The target was tubulin-specific chaperone A from Metschnikowiaceae.

Target sequence: MRTAQLKLTPDMSPTPLEIKTKAVQRLLKEEQLYLKEISEQEEQLQQMRASDTDEYEIKKYEKVLDESKRMVPELKKKIQEHAKGLKSYIEDYKGDEDTSDSKALLQKCGI

Starting minibinder sequence: MASPEELVELVESGSDDFDREIRRYFRDRALYYGKESAVEVAEALLDVLDRILGKDAGRMSPARRRRYRRAYRFLLDIIHEYSNQ

Every structure and binding outcome described here was predicted by computer, not measured.

## Mutant 1: M1G+H80Y

The binder's M1 made no lasting contact, while H80, on helix 4, lay against the target's E81 and H82. By the model, M1G+H80Y was more likely to bind than the starting design, and it became the current lead. G1 stayed free and Y80 kept the same partners. The larger ring may have covered them better, but the contacts did not explain the gain.

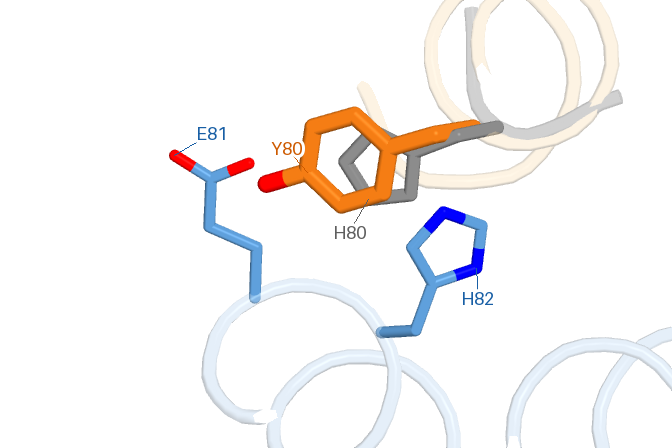
H80Y beside target E81 and H82, with the old side chain gray, the new one orange and target residues blue. Throughout, dashed lines are the polar contacts of just the one model drawn; a bond that most other predictions lack is treated as absent in the text.

## Mutant 2: E43Q+Y72K

On binder helix 3, E43 touched target I19 and formed a salt bridge with R26. On helix 4, Y72 hydrogen-bonded to R26 and rested against it and target E30. E43Q+Y72K was predicted to be far less likely to bind than the current lead. The binder moved, with Q43 hydrogen-bonding to target R26 and the K22 backbone, and K72 pairing with E30. Removing both an acid and a ring probably left the target's arginine poorly held.

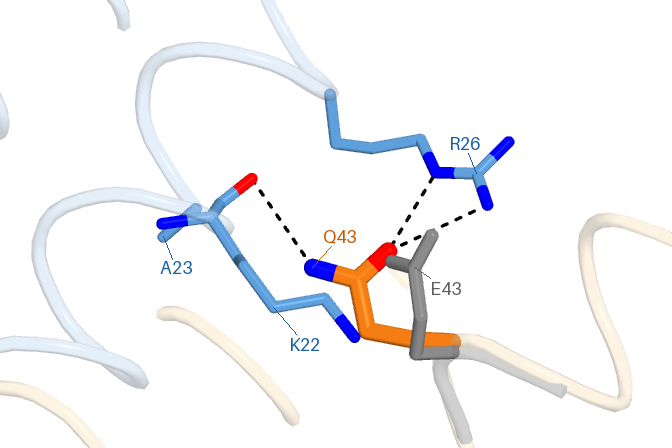
E43Q near target K22, A23 and R26, with the old binder laid onto the new pose.

## Mutant 3: L46A+D50K

Both mutations altered neighbors of target R26: the binder's L46 leaned on it and D50 paired with its charge. The model rated this mutant far less likely to bind. No reliable placement emerged, so the new contacts were unknown. Alanine offers less nonpolar surface and lysine would repel arginine; either could have contributed.

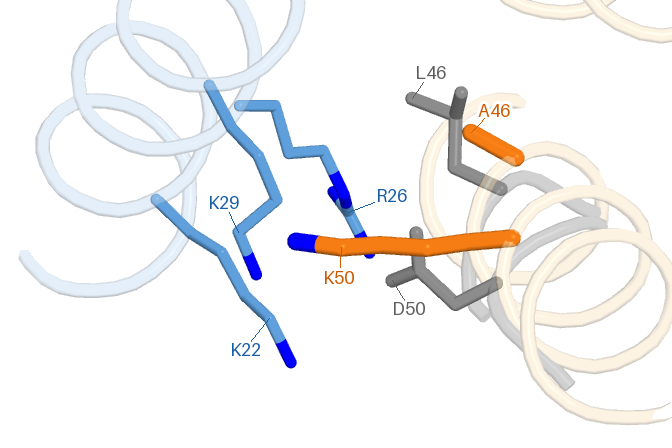
L46A+D50K laid onto the earlier pose, near target K22, R26 and K29.

## Mutant 4: D47Y+Y80G

The binder's D47 formed salt bridges with target K22 and R26, and Y80 covered target E81 and H82. With D47Y+Y80G, binding became far less likely in the model, which could not place the binder with confidence. Losing a charge on one helix and a ring on another may have loosened two separate holds.

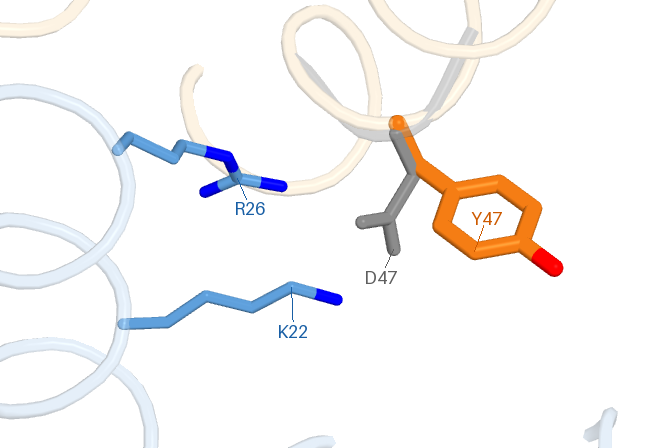
D47Y laid onto the earlier pose, near target K22 and R26.

## Mutant 5: R69L+R73H

The binder's R69 bridged to target E30 and E37 and touched Y34; R73 hydrogen-bonded to that tyrosine and met target M71. R69L+R73H came out less likely to bind, by the model. L69 retained only Y34, H73 reached target E30 and L75, and binder Y72 lost its hydrogen bond to target R26. A salt bridge gained between binder R65 and E37 apparently did not make up for the lost pairings.

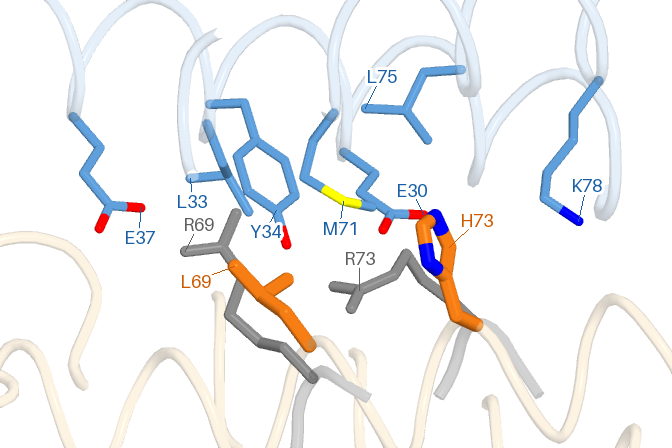
R69L+R73H among target E30, L33, Y34, E37, M71, L75 and K78.

## Mutant 6: Y72F+S83F

Y72F removed the binder hydroxyl that bonded to target R26, and S83F enlarged a residue whose backbone bonded to target K20. The prediction made this pair far less likely to bind. F72 still lay against target R26 and E30, and F83 added contact with target P16, I19 and K20. However, binder D50 switched from R26 to target K29, and binder R69 released E30. The disturbed polar network probably outweighed the added nonpolar contact.

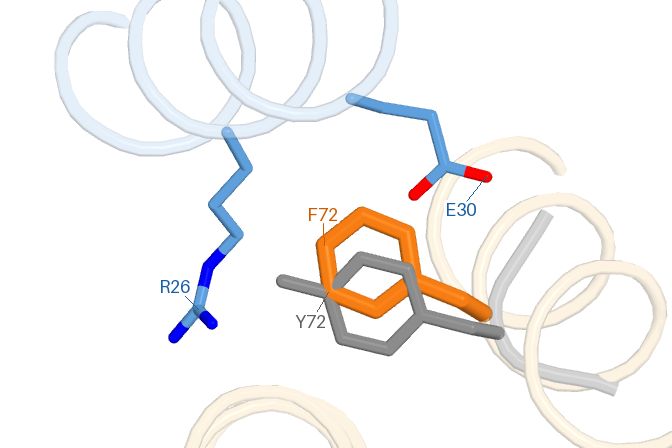
Y72F beside target R26 and E30.

## Mutant 7: E40Q+P62Y

Neither E40, on binder helix 3, nor P62, on helix 4, touched the target consistently. E40Q+P62Y was more likely to bind, by the model, and became the current lead, retaining M1G+H80Y. Q40 met target P14 and hydrogen-bonded to its backbone, while Y62 settled against target V64. Binder R65 and R66 gained salt bridges to target E37 and E67, respectively. Extending both ends of the interface plausibly helped, though neither mutation was tested alone.

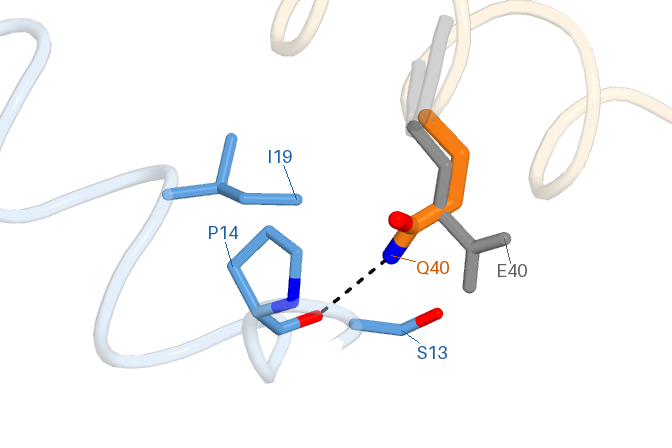
E40Q near target S13, P14 and I19.

## Mutant 8: D50I+R73K

In the current lead, D50 paired with target R26, and R73 engaged target Y34 and M71. The model found D50I+R73K far less likely to bind and gave no trustworthy arrangement of the complex. Isoleucine cannot form a salt bridge, which may have mattered, though the shorter reach of lysine could also have contributed.

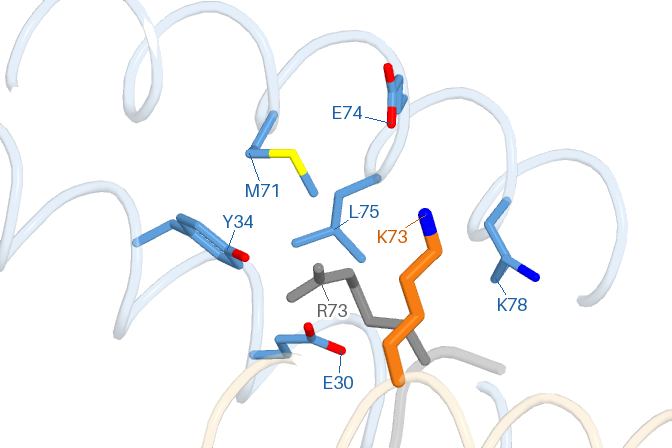
R73K with target E30, Y34, M71, E74, L75 and K78.

## Mutant 9: P4L+R73I

P4L changed a helix 1 residue without a regular target partner, while R73I replaced the arginine facing target Y34 and M71. The predicted likelihood of binding hardly changed, and the current lead stood. L4 remained unengaged, and I73 nestled against target Y34, L75 and K78. Nonpolar contact seemingly could substitute for the hydrogen bond here.

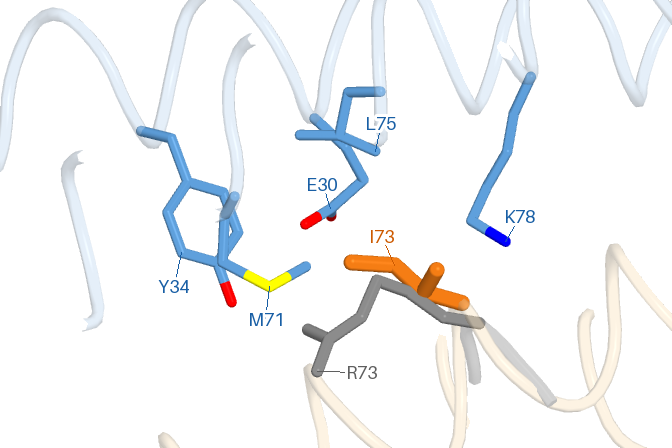
R73I among target E30, Y34, M71, L75 and K78.

## Mutant 10: A2P+E43D

The binder's A2 had no stable partner, whereas E43 contacted target I19 and R26. By the model, A2P+E43D was about as likely to bind as the current lead, and it was not kept. P2 stayed free and D43 preserved both interactions, although binder Q40 no longer rested on target P14. A shorter acid apparently sufficed for the salt bridge.

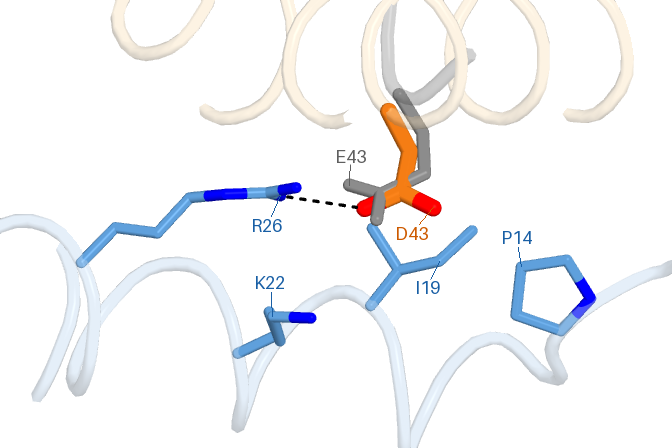
E43D near target P14, I19, K22 and R26.

## Mutant 11: Y25S+D47S

Y25, on binder helix 2, made no persistent contact, and D47 formed a salt bridge with target R26. Y25S+D47S left the modelled chance of binding about level and was not adopted. S25 found no partner, S47 only grazed R26, and binder Y62 gained a hydrogen bond to target E67. With binder E43 and D50 still flanking R26, a third acid was probably dispensable.

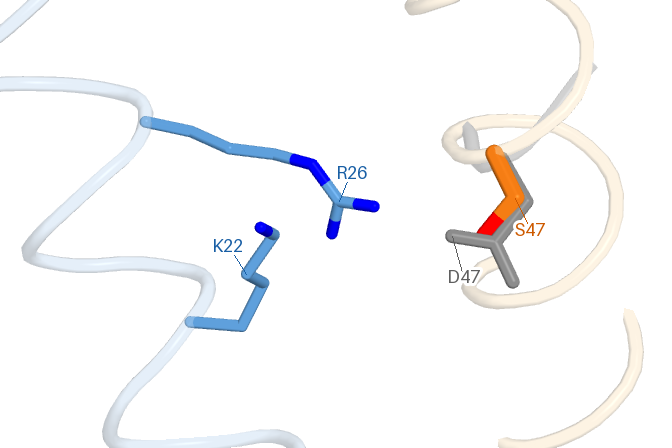
D47S beside target K22 and R26.

## Mutant 12: E43Q+Y72R

The binder's E43 and Y72 both held target R26, and also touched target I19 and E30, respectively. Binding was computed to be far less likely for E43Q+Y72R. Q43 kept only a hydrogen bond to R26. R72 bonded to the R26 backbone and paired with E30, which exchanged binder R69 for R73. It also brought positive charge close to R26 just as an acid was removed, so repulsion was a plausible cause.

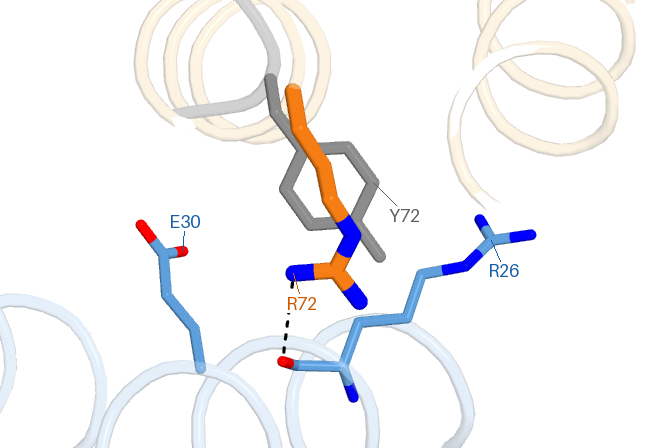
Y72R beside target R26 and E30.

## Mutant 13: E43D+D47S

This mutant altered two binder acids that paired with target R26, one of which, E43, also touched target I19. The model judged it about equally likely to bind, leaving the current lead in place. D43 kept both contacts and S47 hydrogen-bonded to R26, while binder Y72 lost its hydrogen bond there. The remaining acids seemed sufficient, and that tyrosine bond did not appear essential in itself.

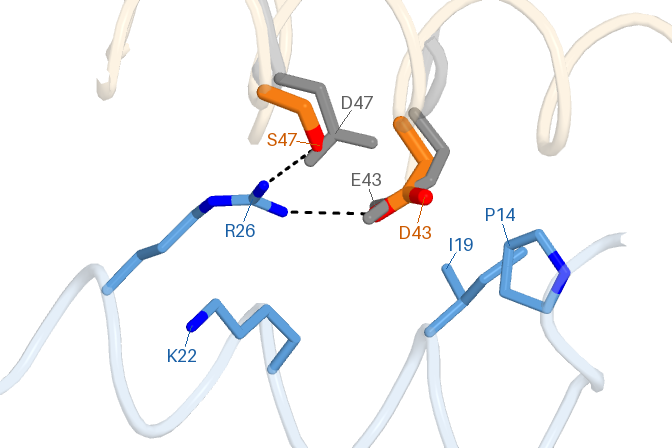
E43D+D47S near target P14, I19, K22 and R26.

## Mutant 14: Q40E+E43H

Q40E reverted the binder residue that bonded to the backbone of target P14, and E43H replaced the acid facing target I19 and R26. Predicted binding was about as likely as before, and neither mutation was carried forward. E40 merely brushed P14 and I19, but H43 lay against both and target K22, and hydrogen-bonded to R26. This broader contact, with a new bond from binder Y62 to target E67, may have offset the lost salt bridge.

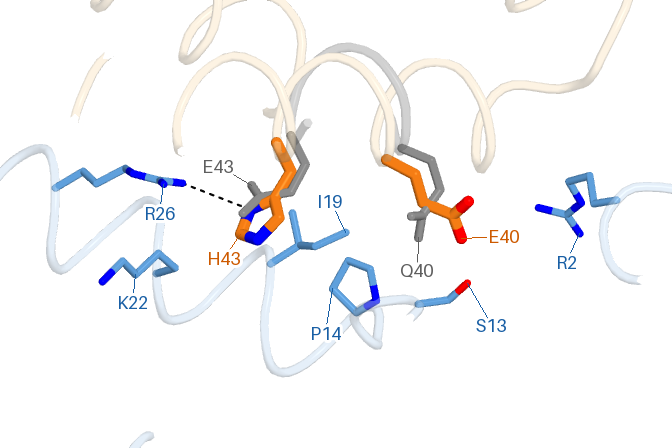
Q40E+E43H with target R2, S13, P14, I19, K22 and R26.

## Mutant 15: E43Q+R69A

The binder's E43 paired with target R26, and R69 with target E30 and E37. E43Q+R69A was far less likely to bind, according to the model. The binder changed position: Q43 hydrogen-bonded to R26, A69 scarcely reached target E30 and Y34, and Q40 left target P14. Binder R73 took up E30, but losing salt bridges on both helices probably cost more.

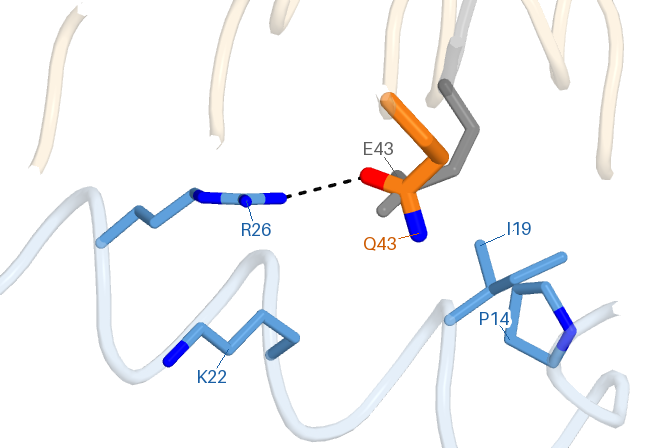
E43Q near target P14, I19, K22 and R26.

## Mutant 16: E43M+R73Q

Before these mutations, binder E43 met target I19 and R26, and R73 met target Y34 and M71. The model scored the mutant as less likely to bind. M43 touched target I19 and K22 but not R26, while Q73 hydrogen-bonded to target E30 and K78. Binder R69 lost its bridge to E30, so reduced charge pairing at both R26 and E30 was a likely reason.

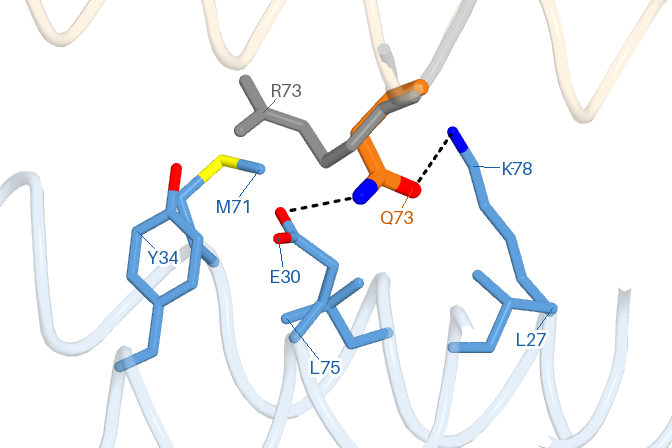
R73Q among target L27, E30, Y34, M71, L75 and K78.

## Mutant 17: L46F+R73I

The binder's L46 supported target R26, and R73 contacted target Y34 and M71. L46F+R73I made binding far less likely in the prediction. F46 still touched R26 and I73 met target L75 and K78, but binder Q40 and E43 slipped off target P14 and I19, respectively. Because R73I had been tolerated in mutant 9, the bulkier phenylalanine was the likelier cause, perhaps by nudging helix 3.

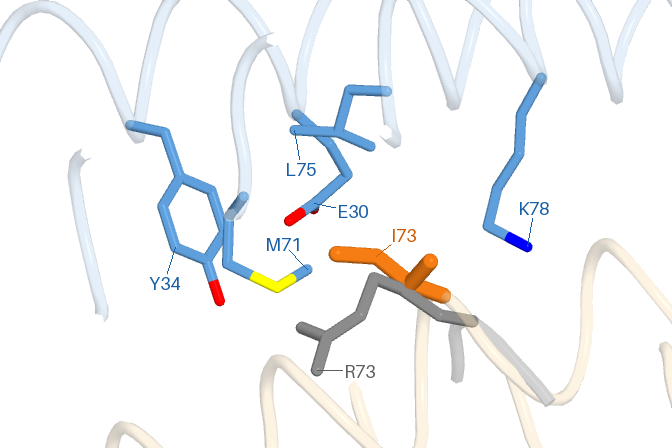
R73I with target E30, Y34, M71, L75 and K78.

## Mutant 18: L46M+R69A

L46M replaced the binder leucine beside target R26, and R69A trimmed the arginine spanning target E30, Y34 and E37. By the model, the result was far less likely to bind. M46 kept R26 and A69 kept only Y34, while the binder sat differently and its Q40 traded target P14 for S13. As mutant 15 also moved, R69 may have fixed the binder's alignment, although an effect of methionine could not be excluded.

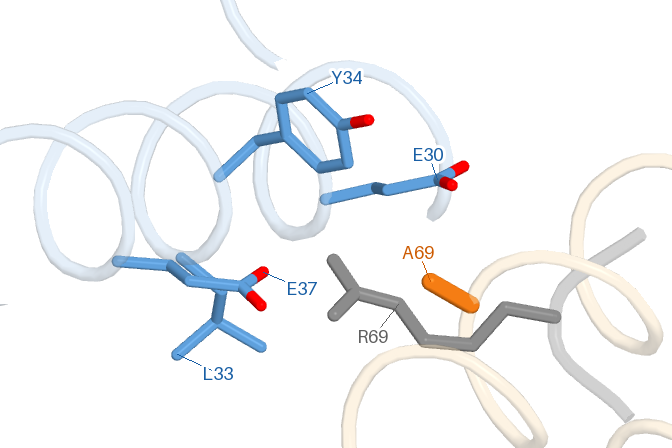
R69A near target E30, L33, Y34 and E37.

## The final design

The best design overall was mutant 7, carrying M1G+E40Q+P62Y+H80Y. The model placed its interface confidently and found it more likely to bind than the starting design.

Final sequence: GASPEELVELVESGSDDFDREIRRYFRDRALYYGKESAVQVAEALLDVLDRILGKDAGRMSYARRRRYRRAYRFLLDIIYEYSNQ

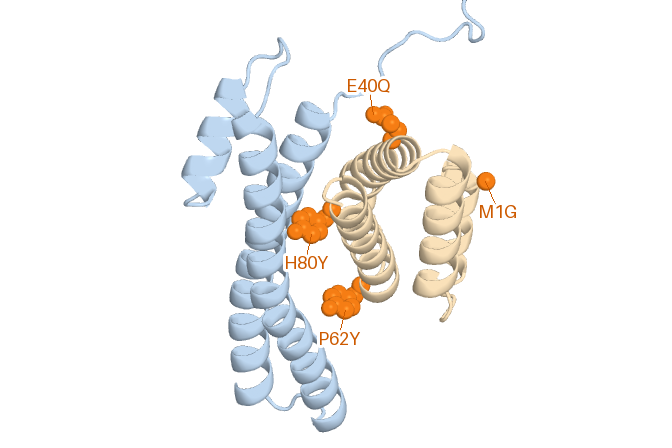
The final complex, with the target pale blue, the binder pale orange and side chains that differ from the start as orange spheres.

## What the target wants

The predictions favored a binder that surrounded target R26 with acids at positions 43 and 50, leucine at 46 and tyrosine at 72, and met target E30 and E37 with arginine at 69. Nonpolar contact came from binder V39 and I79 on target I19, and from L76 on target A23, R26 and L27, though these were never varied. At the edges, the favored design had glutamine at 40 and tyrosines at 62 and 80.

The model tolerated aspartate or histidine at 43, serine at 47 and isoleucine at 73. It disfavored every mutant that replaced L46, D50, R69 or Y72, including those that put positive charge beside target R26. Since all mutations came in pairs, these preferences remained inferences, but they pointed toward preserving the charged center and adding contacts at its margins.